Designing an antibody Fv against YfiB

The target is the outer-membrane lipoprotein YfiB from Pseudomonas aeruginosa.

Target sequence: CQTKPPQTGLSAEQIAVLQEQGFELRDEGWEFGMSSKVLFGNNLDRLNPDSRNTLTKIARALLAVDIDKVRLEGHTDNYGDEGYNQKLSERRAESVAAVFREAGMPAANIEVRGLGMSKPVADNKTRAGRSENRRVAIIVPAE

Starting Fv, numbered sequentially along each chain: VH: QVQLVQSGAEVKKPGASVKVSCKAFGYTFTKYSMHWVRQAPGQGLEWVGWIGGKSGQTNYAQKFQGRVTMTRDTSISTAYMELSRLRSDDTAVYYCARSSELVNGGAIWGQGTMVTVSS VL: DIQMTQSPSSVSASVGDRVTIACRASESIDINLNWYQQRPGKAPQLLIYAASYRLSGVPSRFSGSGSGTDFTLTINSLQPEDFATYYCQQYEPEAPTFGGGTKLEIK

The two are predicted to dock like this:
Amino acid sequence: CQTKPPQTGLSAEQIAVLQEQGFELRDEGWEFGMSSKVLFGNNLDRLNPDSRNTLTKIARALLAVDIDKVRLEGHTDNYGDEGYNQKLSERRAESVAAVFREAGMPAANIEVRGLGMSKPVADNKTRAGRSENRRVAIIVPAE
Amino acid sequence: QVQLVQSGAEVKKPGASVKVSCKAFGYTFTKYSMHWVRQAPGQGLEWVGWIGGKSGQTNYAQKFQGRVTMTRDTSISTAYMELSRLRSDDTAVYYCARSSELVNGGAIWGQGTMVTVSS
Amino acid sequence: DIQMTQSPSSVSASVGDRVTIACRASESIDINLNWYQQRPGKAPQLLIYAASYRLSGVPSRFSGSGSGTDFTLTINSLQPEDFATYYCQQYEPEAPTFGGGTKLEIK
């Protein structure tokens, strides 16, 4: 670990860890999405054990390179009540946030957003597209 | 306490229209959508449509498309369902039902409004 | 629209019995299914949401299970107040639909 002048943005080591963990650079920063089916299975907002383990490993990998600030965004497809979907997406993101807090990420550095159906990534007219829209995104700001 | 209170029974002739009201108490009216469900005498439940609480977006069952209009007046916390060109097989109890943070559908129900269509 | 087929249409049972009611969707609805109880002359009441989640205040003898297309409602140790009609309802597409109902009667 060399001493260097402070750099703006993420260091090369931080970017390498993000890439290793599967994050991709997008408009709002480095993003990793997990489908709601993988995270929750047949539960609305309770994480299954395998997903808790995966999330814990991600959080620890980020913390190990001094990435201690994330935004967690819940997303739904367009089926159902918009108010219901807003709240469901918020609860799902909060479940992921709890794991990050347990792994040691400061609570003040974890932003939770429920975005409901407002930001689709796939065609809501198909079942496959709706499945892709049902997800929680982990976002590490690039700045 | 959360409560949905519907307008009284209606008797209509074929070809007429009916407008049923559902007044909400005990919660922020625009927070949740309102569903309308009907039940013909001795029959099962049939979804008619829903109206979004905040957005006012409407979704109607295909069977009722073109005959039903759902509206709301947020200043008096009241939802409305209007069904036009009534037929005798529209005779039913019409229920309003509110969603919740946990439930997409009928978490809370009104008492029902009997609409009778007869010549 | 997704059709919901509910079976049986009626069942006779005694207090203390275990009853299982089935509901099948014409295509996958994941877990987007509600169960309602309707007593004669009354509005329906929600029992189970998201296929298996019991609404607060609903007795533990009611349980729901399933995902995809096949769902069940189980009532363990029937009580006198449980004799009613039960409906499933899907909400995966924008147009929710109900099953035809299962009338539970005293034997």

All structures and changes in binding described here are computed predictions, not measurements.

Following VH S55N/Q57N/S100V with VL A50I, the complex shows impaired predicted binding relative to the start. The mutations span CDR-H2, CDR-H3 and CDR-L2. Neither Fv has a reliable placement on YfiB, so contacts cannot explain the loss. The start remains the current lead.

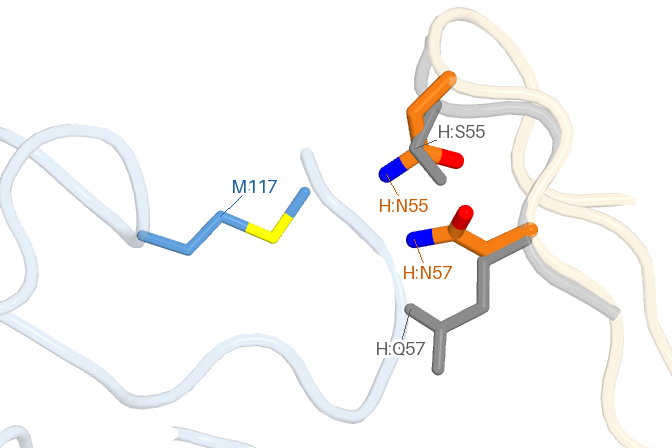
VH S55N/Q57N near YfiB M117, with the old binder overlaid on the new pose; in close-ups, old side chains are gray, new ones orange and target residues blue. These views use one predicted model apiece and draw its polar contacts as dashes; only those that persist from model to model count as bonds in the text.

Summary for VL Y53V: a neutral change in predicted binding. Trading the CDR-L2 aromatic ring for a small branched side chain leaves the docking uncertain, and tyrosine stays.

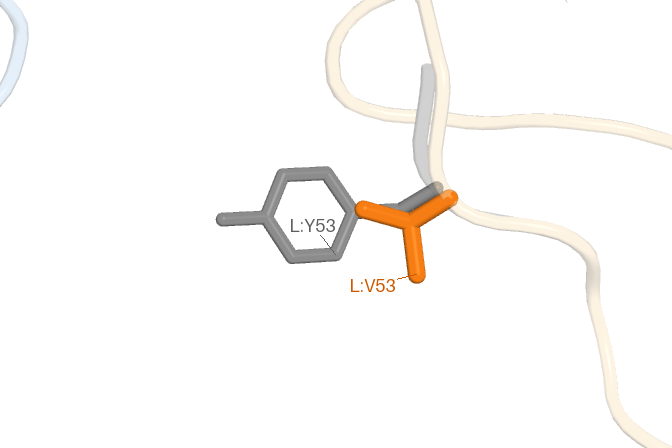
VL Y53V, with the old binder overlaid on the new pose and no target residue near enough to draw.

As far as predicted binding goes, VL S28Y is neutral. A large aromatic in CDR-L1 does not settle the Fv on a site and is not kept.

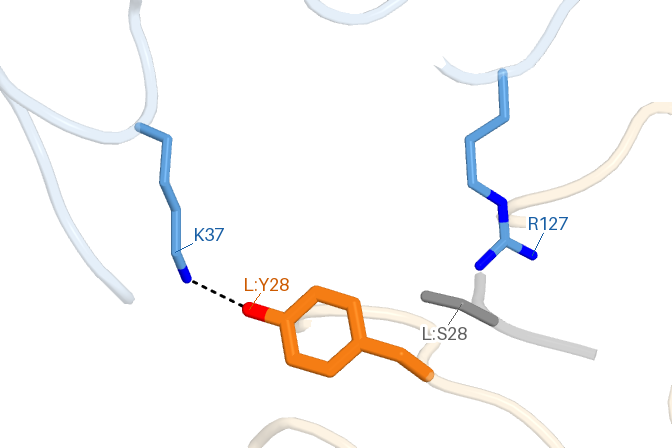
VL S28Y near YfiB K37 and R127.

The VL A50Y design is predicted to bind about as well as the current lead. CDR-L2 gains bulk, but the placement remains unresolved and alanine stays.

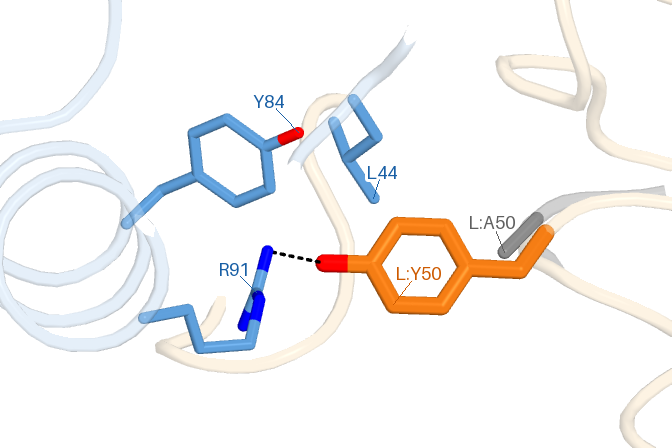
VL A50Y near YfiB L44, Y84 and R91, with the old binder overlaid on the new pose.

After VH S55K/S99N with VL I31L/E92V, the Fv is expected to hold YfiB about as tightly as the current lead does. The set adds a positive charge to CDR-H2 and removes a negative one from CDR-L3 without defining an interface, and it is dropped.

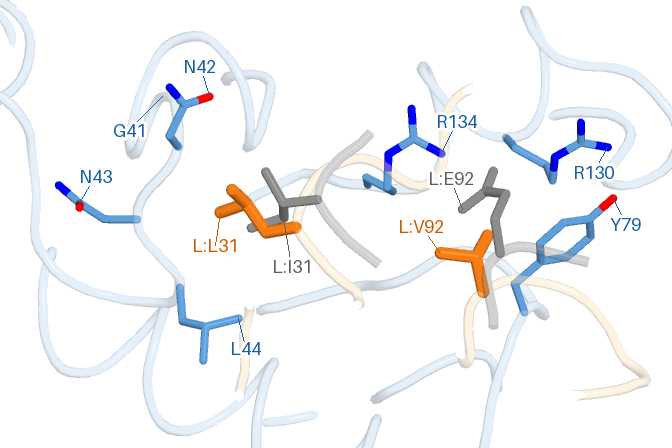
VL I31L/E92V near YfiB N42, N43, L44 and Y79.

Following VH S55H/L102Y/V103F with VL P93M, predicted binding is essentially unchanged. Rings in CDR-H2 and CDR-H3 and a flexible methionine in CDR-L3 yield no trustworthy pose, and none is retained.

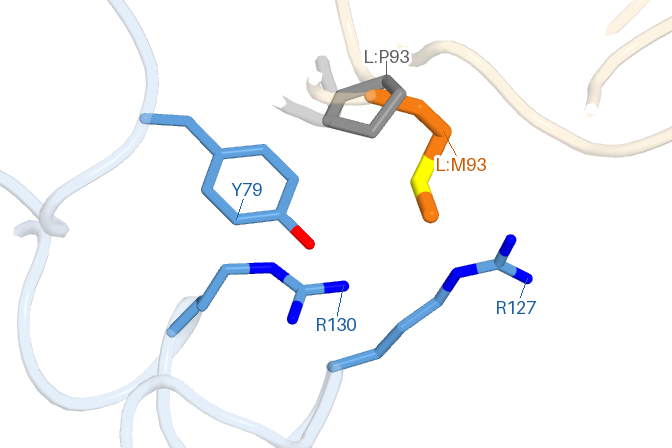
VL P93M near YfiB Y79, R127 and R130.

Summary for VH E101Q with VL Y53H/P93F/E94F: a neutral change in the prediction. Removing acids and making CDR-L3 more aromatic still leaves the site uncertain, so the start remains the current lead.

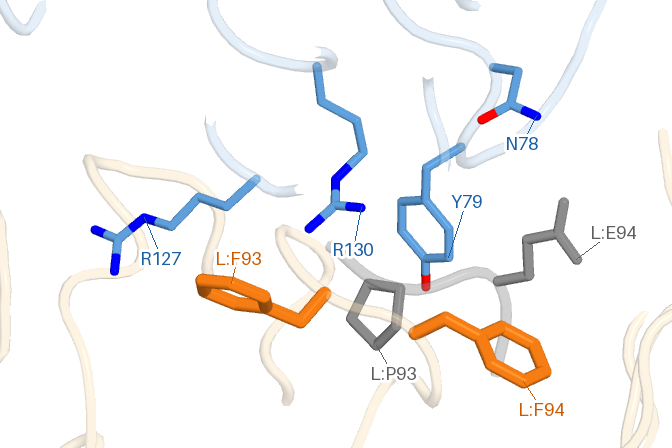
VL P93F/E94F near YfiB N78, Y79, R127 and R130.

For predicted binding to YfiB, VH K31D is beneficial. The Fv now has a defined pose, with D31 of CDR-H1 grazing target G83 and K87. Reversing the charge plausibly removes repulsion from that lysine, although no salt bridge appears. This design becomes the current lead.

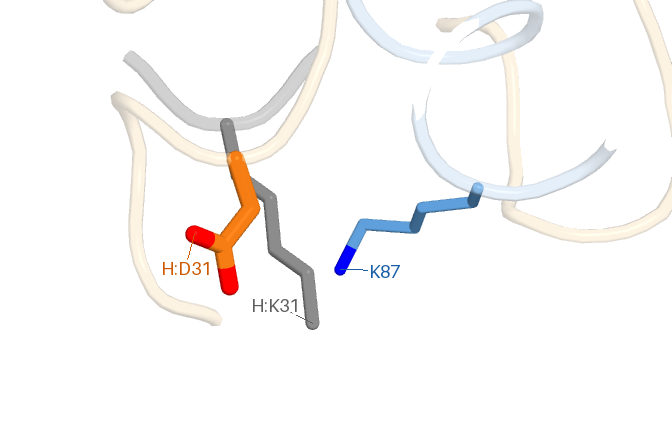
VH K31D near YfiB K87.

The VH Q57R design is predicted to be a worse binder than the current lead. Q57 in CDR-H2 only brushes target E82, yet with arginine the pose becomes unreliable. So slight a contact does not explain the loss, and the design is set aside.

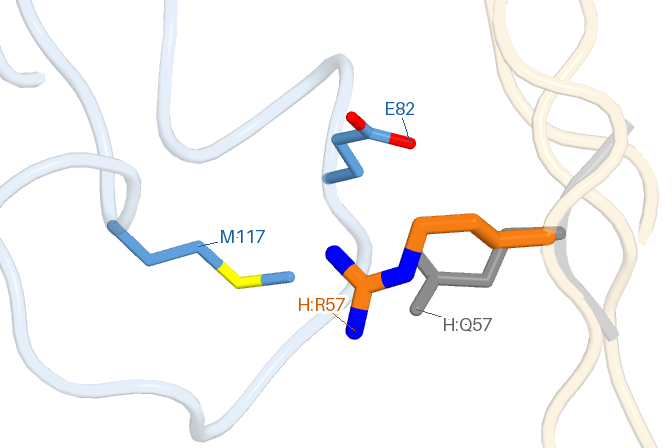
VH Q57R near YfiB E82 and M117.

After VH S33G/G52S/Q57R with VL P93D, the Fv is predicted to hold YfiB far more tightly than the current lead does. Where VH S33 rests against target D81, G33 hydrogen-bonds to it through the backbone, perhaps because losing the side chain lets the acid approach CDR-H1. VH S52 gains a hydrogen bond to target E82, while VH S55 loses its bond to E82 and VH N104 its bond to the D81 backbone. VH R57 lies lightly against target N78 and M117.

In CDR-L3, VL P93 covers target N78, Y79 and G80, whereas D93 keeps only Y79, now joined there by VL E94. No single mutation can take the credit, and Q57R may be helpful here or merely tolerated. The whole set is carried forward.

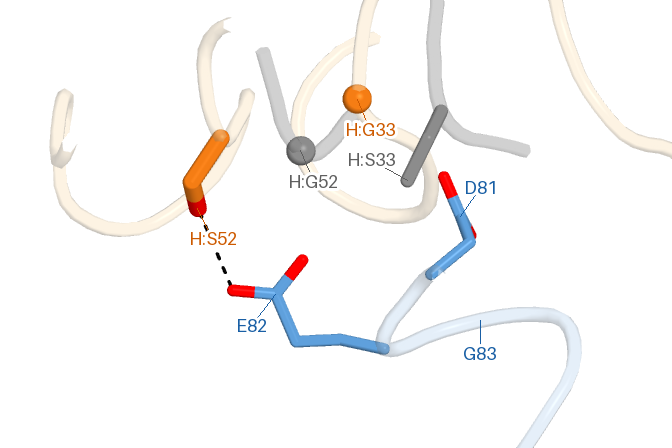
VH S33G/G52S near YfiB D81, E82 and G83.

Following VH S52G, the complex shows improved predicted binding. The reversion gives up the serine's hydrogen bond to target E82, but the backbones of VH G53, K54 and S55 all gain bonds to that residue. Glycine probably makes room for the carboxylate to nestle against the CDR-H2 main chain. This becomes the current lead, and it suggests that the previous gain comes despite G52S.

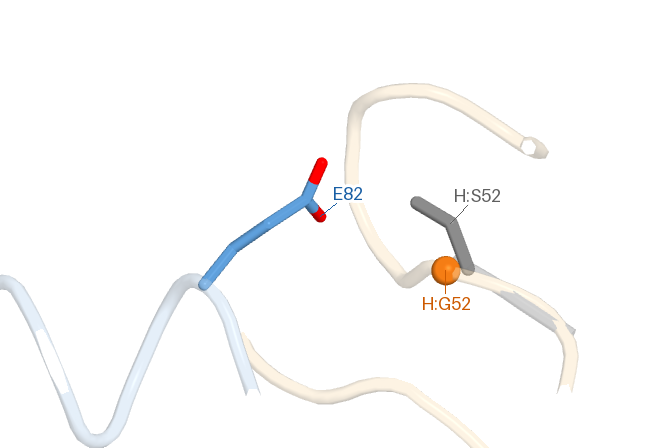
VH S52G near YfiB E82.

Summary for VH N104L: a large predicted setback. N104 in CDR-H3 hydrogen-bonds to the backbone of target D81 and leans on Y84. Leucine contacts G80, D81 and Y84 but cannot make that bond, and the bonds from VH G53 to target E82 and VH E101 to target R91 also disappear. A nonpolar side chain may fit poorly against this polar backbone and disturb its neighbors. Asparagine stays.

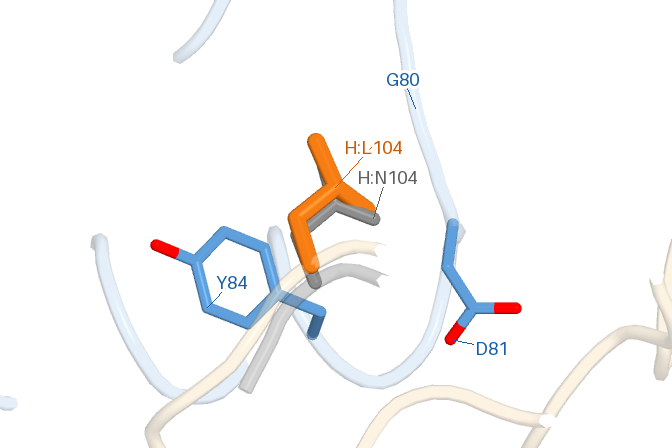
VH N104L near YfiB G80, D81 and Y84.

As far as modelled binding goes, VL D30E is neutral. The longer CDR-L1 acid loses the salt bridge to target K37 and only skims K37 and R134. New salt bridges from VL E27 and E92 to target R127 may compensate. The current lead keeps D30.

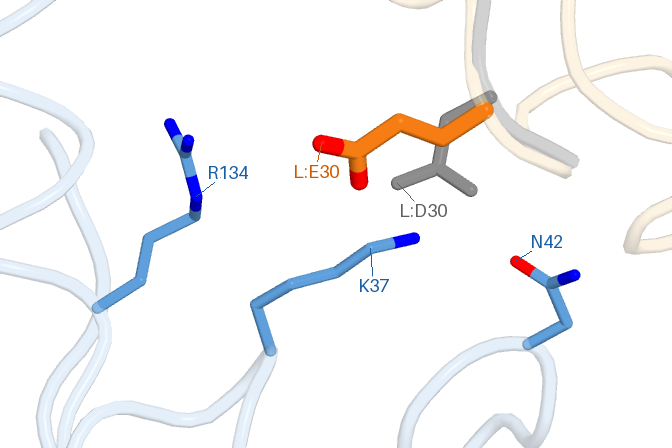
VL D30E near YfiB K37, N42 and R134.

The VH L102T design is predicted to be about as good a binder as the current lead. Either CDR-H3 side chain makes only glancing contact with target Y84 and R91, which may explain the tolerance. The hydrogen bonds from VH G53 and N104 drop out as the VL salt bridges to target R127 appear. The mutation is not kept.

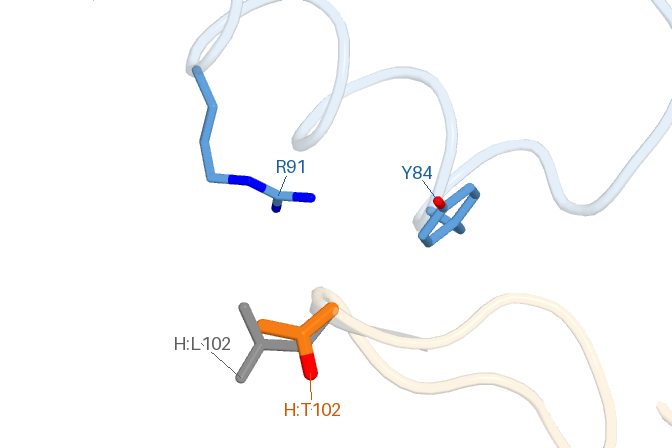
VH L102T near YfiB Y84 and R91.

After VH E101T, the Fv is expected to hold YfiB more loosely than the current lead does. Both CDR-H3 residues lie against target K87 and bond to R91 through their own backbone, so direct contacts do not explain the drop. Losing negative charge beside these basic residues may matter. The VH N104 bond to target D81 also goes, though L102T loses it without net cost. Glutamate stays.

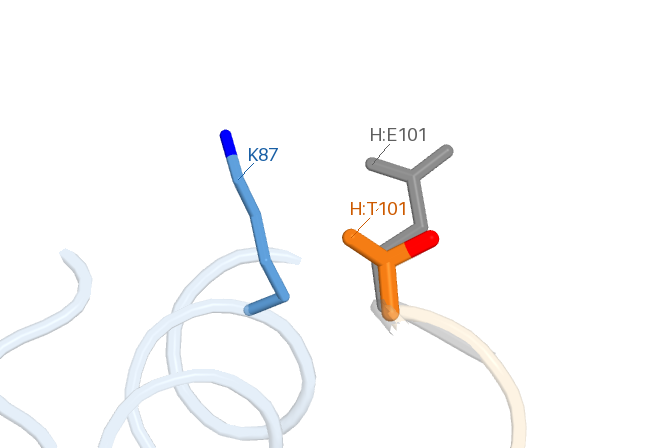
VH E101T near YfiB K87.

Following VL A50W, the complex shows greatly impaired predicted binding. Alanine sits against target L44, while tryptophan also reaches N43 and hydrogen-bonds to Y84. However, VL I31 and Y49 lose contact with L44, and VL Y53 loses its bond to the L44 backbone. In this pose the indole seems to crowd out its neighbors, whereas the neutral A50Y design has no settled interface to disrupt. Alanine is retained.

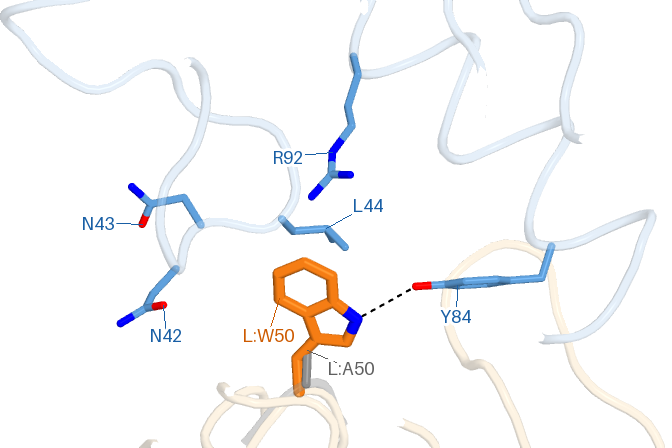
VL A50W near YfiB N43, L44 and Y84.

For predicted binding, VH G33S/K54S/N104D with VL D93Y is strongly detrimental. The pose shifts, with VH S33 bonding to target D81 and the G83 backbone, and VL Y93 resting on target Y79. The CDR-H2 backbone bonds to target E82 are lost, and VH S54 and D104 make no lasting contact. Repulsion between VH D104 and target D81 could contribute, but the mutations cannot be separated, and all are discarded.

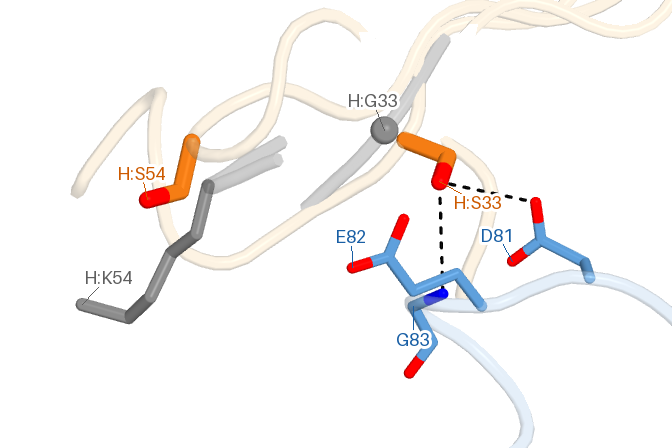
VH G33S/K54S near YfiB D81, E82 and G83, with the old binder overlaid on the new pose.

The VH Y32R design is predicted to be a far worse binder than the current lead. The CDR-H1 tyrosine presses against target D81 and G83, while arginine only brushes these and Y84. The CDR-H2 backbone again releases target E82, despite a new salt bridge between VH E101 and target K87. The ring probably helps seat this target segment against both loops, and it stays.

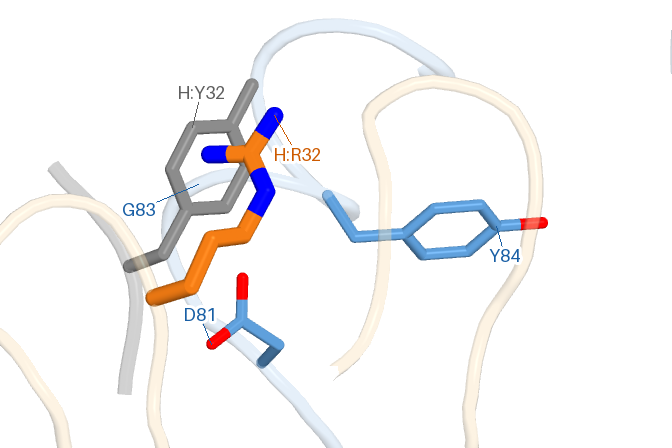
VH Y32R near YfiB D81, G83 and Y84.

The best design overall carries VH K31D/S33G/Q57R and VL P93D. It has a confidently modelled interface and is predicted to bind far better than the start.

Final Fv: VH: QVQLVQSGAEVKKPGASVKVSCKAFGYTFTDYGMHWVRQAPGQGLEWVGWIGGKSGRTNYAQKFQGRVTMTRDTSISTAYMELSRLRSDDTAVYYCARSSELVNGGAIWGQGTMVTVSS VL: DIQMTQSPSSVSASVGDRVTIACRASESIDINLNWYQQRPGKAPQLLIYAASYRLSGVPSRFSGSGSGTDFTLTINSLQPEDFATYYCQQYEDEAPTFGGGTKLEIK

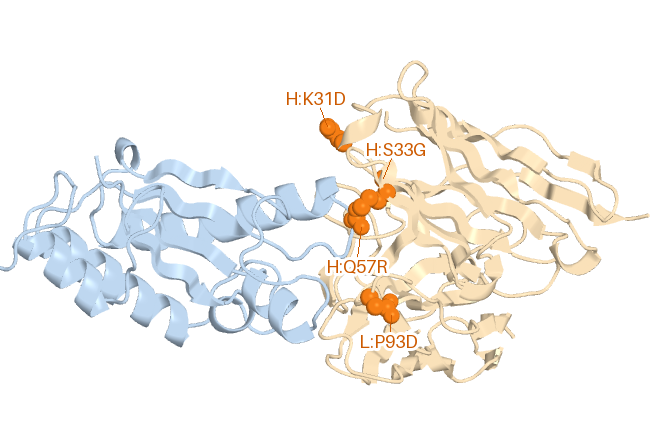
The final complex, with YfiB pale blue, the Fv pale orange and side chains that differ from the start as orange spheres.

The predictions favor a binder that grips YfiB D81, E82 and G83 largely through its own backbone. That means glycine at VH 52, probably glycine at VH 33, and tyrosine at VH 32, with the neutral amide of VH N104 beside target D81 and Y84. Acids are favored at VH 31 and 101, near target K87. Around target L44, a small VL A50 leaves room for VL I31, Y49 and Y53, while VL D30 pairs with target K37 and VL E94 rests on target Y79.

VL 30 tolerates either acid, and VH 102 accepts threonine. In this pose the predictions disfavor tryptophan at VL 50, leucine at VH 104, arginine at VH 32 and threonine at VH 101. Extra salt bridges to target R127 accompany both neutral and poorer designs, so they appear to be no substitute for the contacts around target E82 and L44.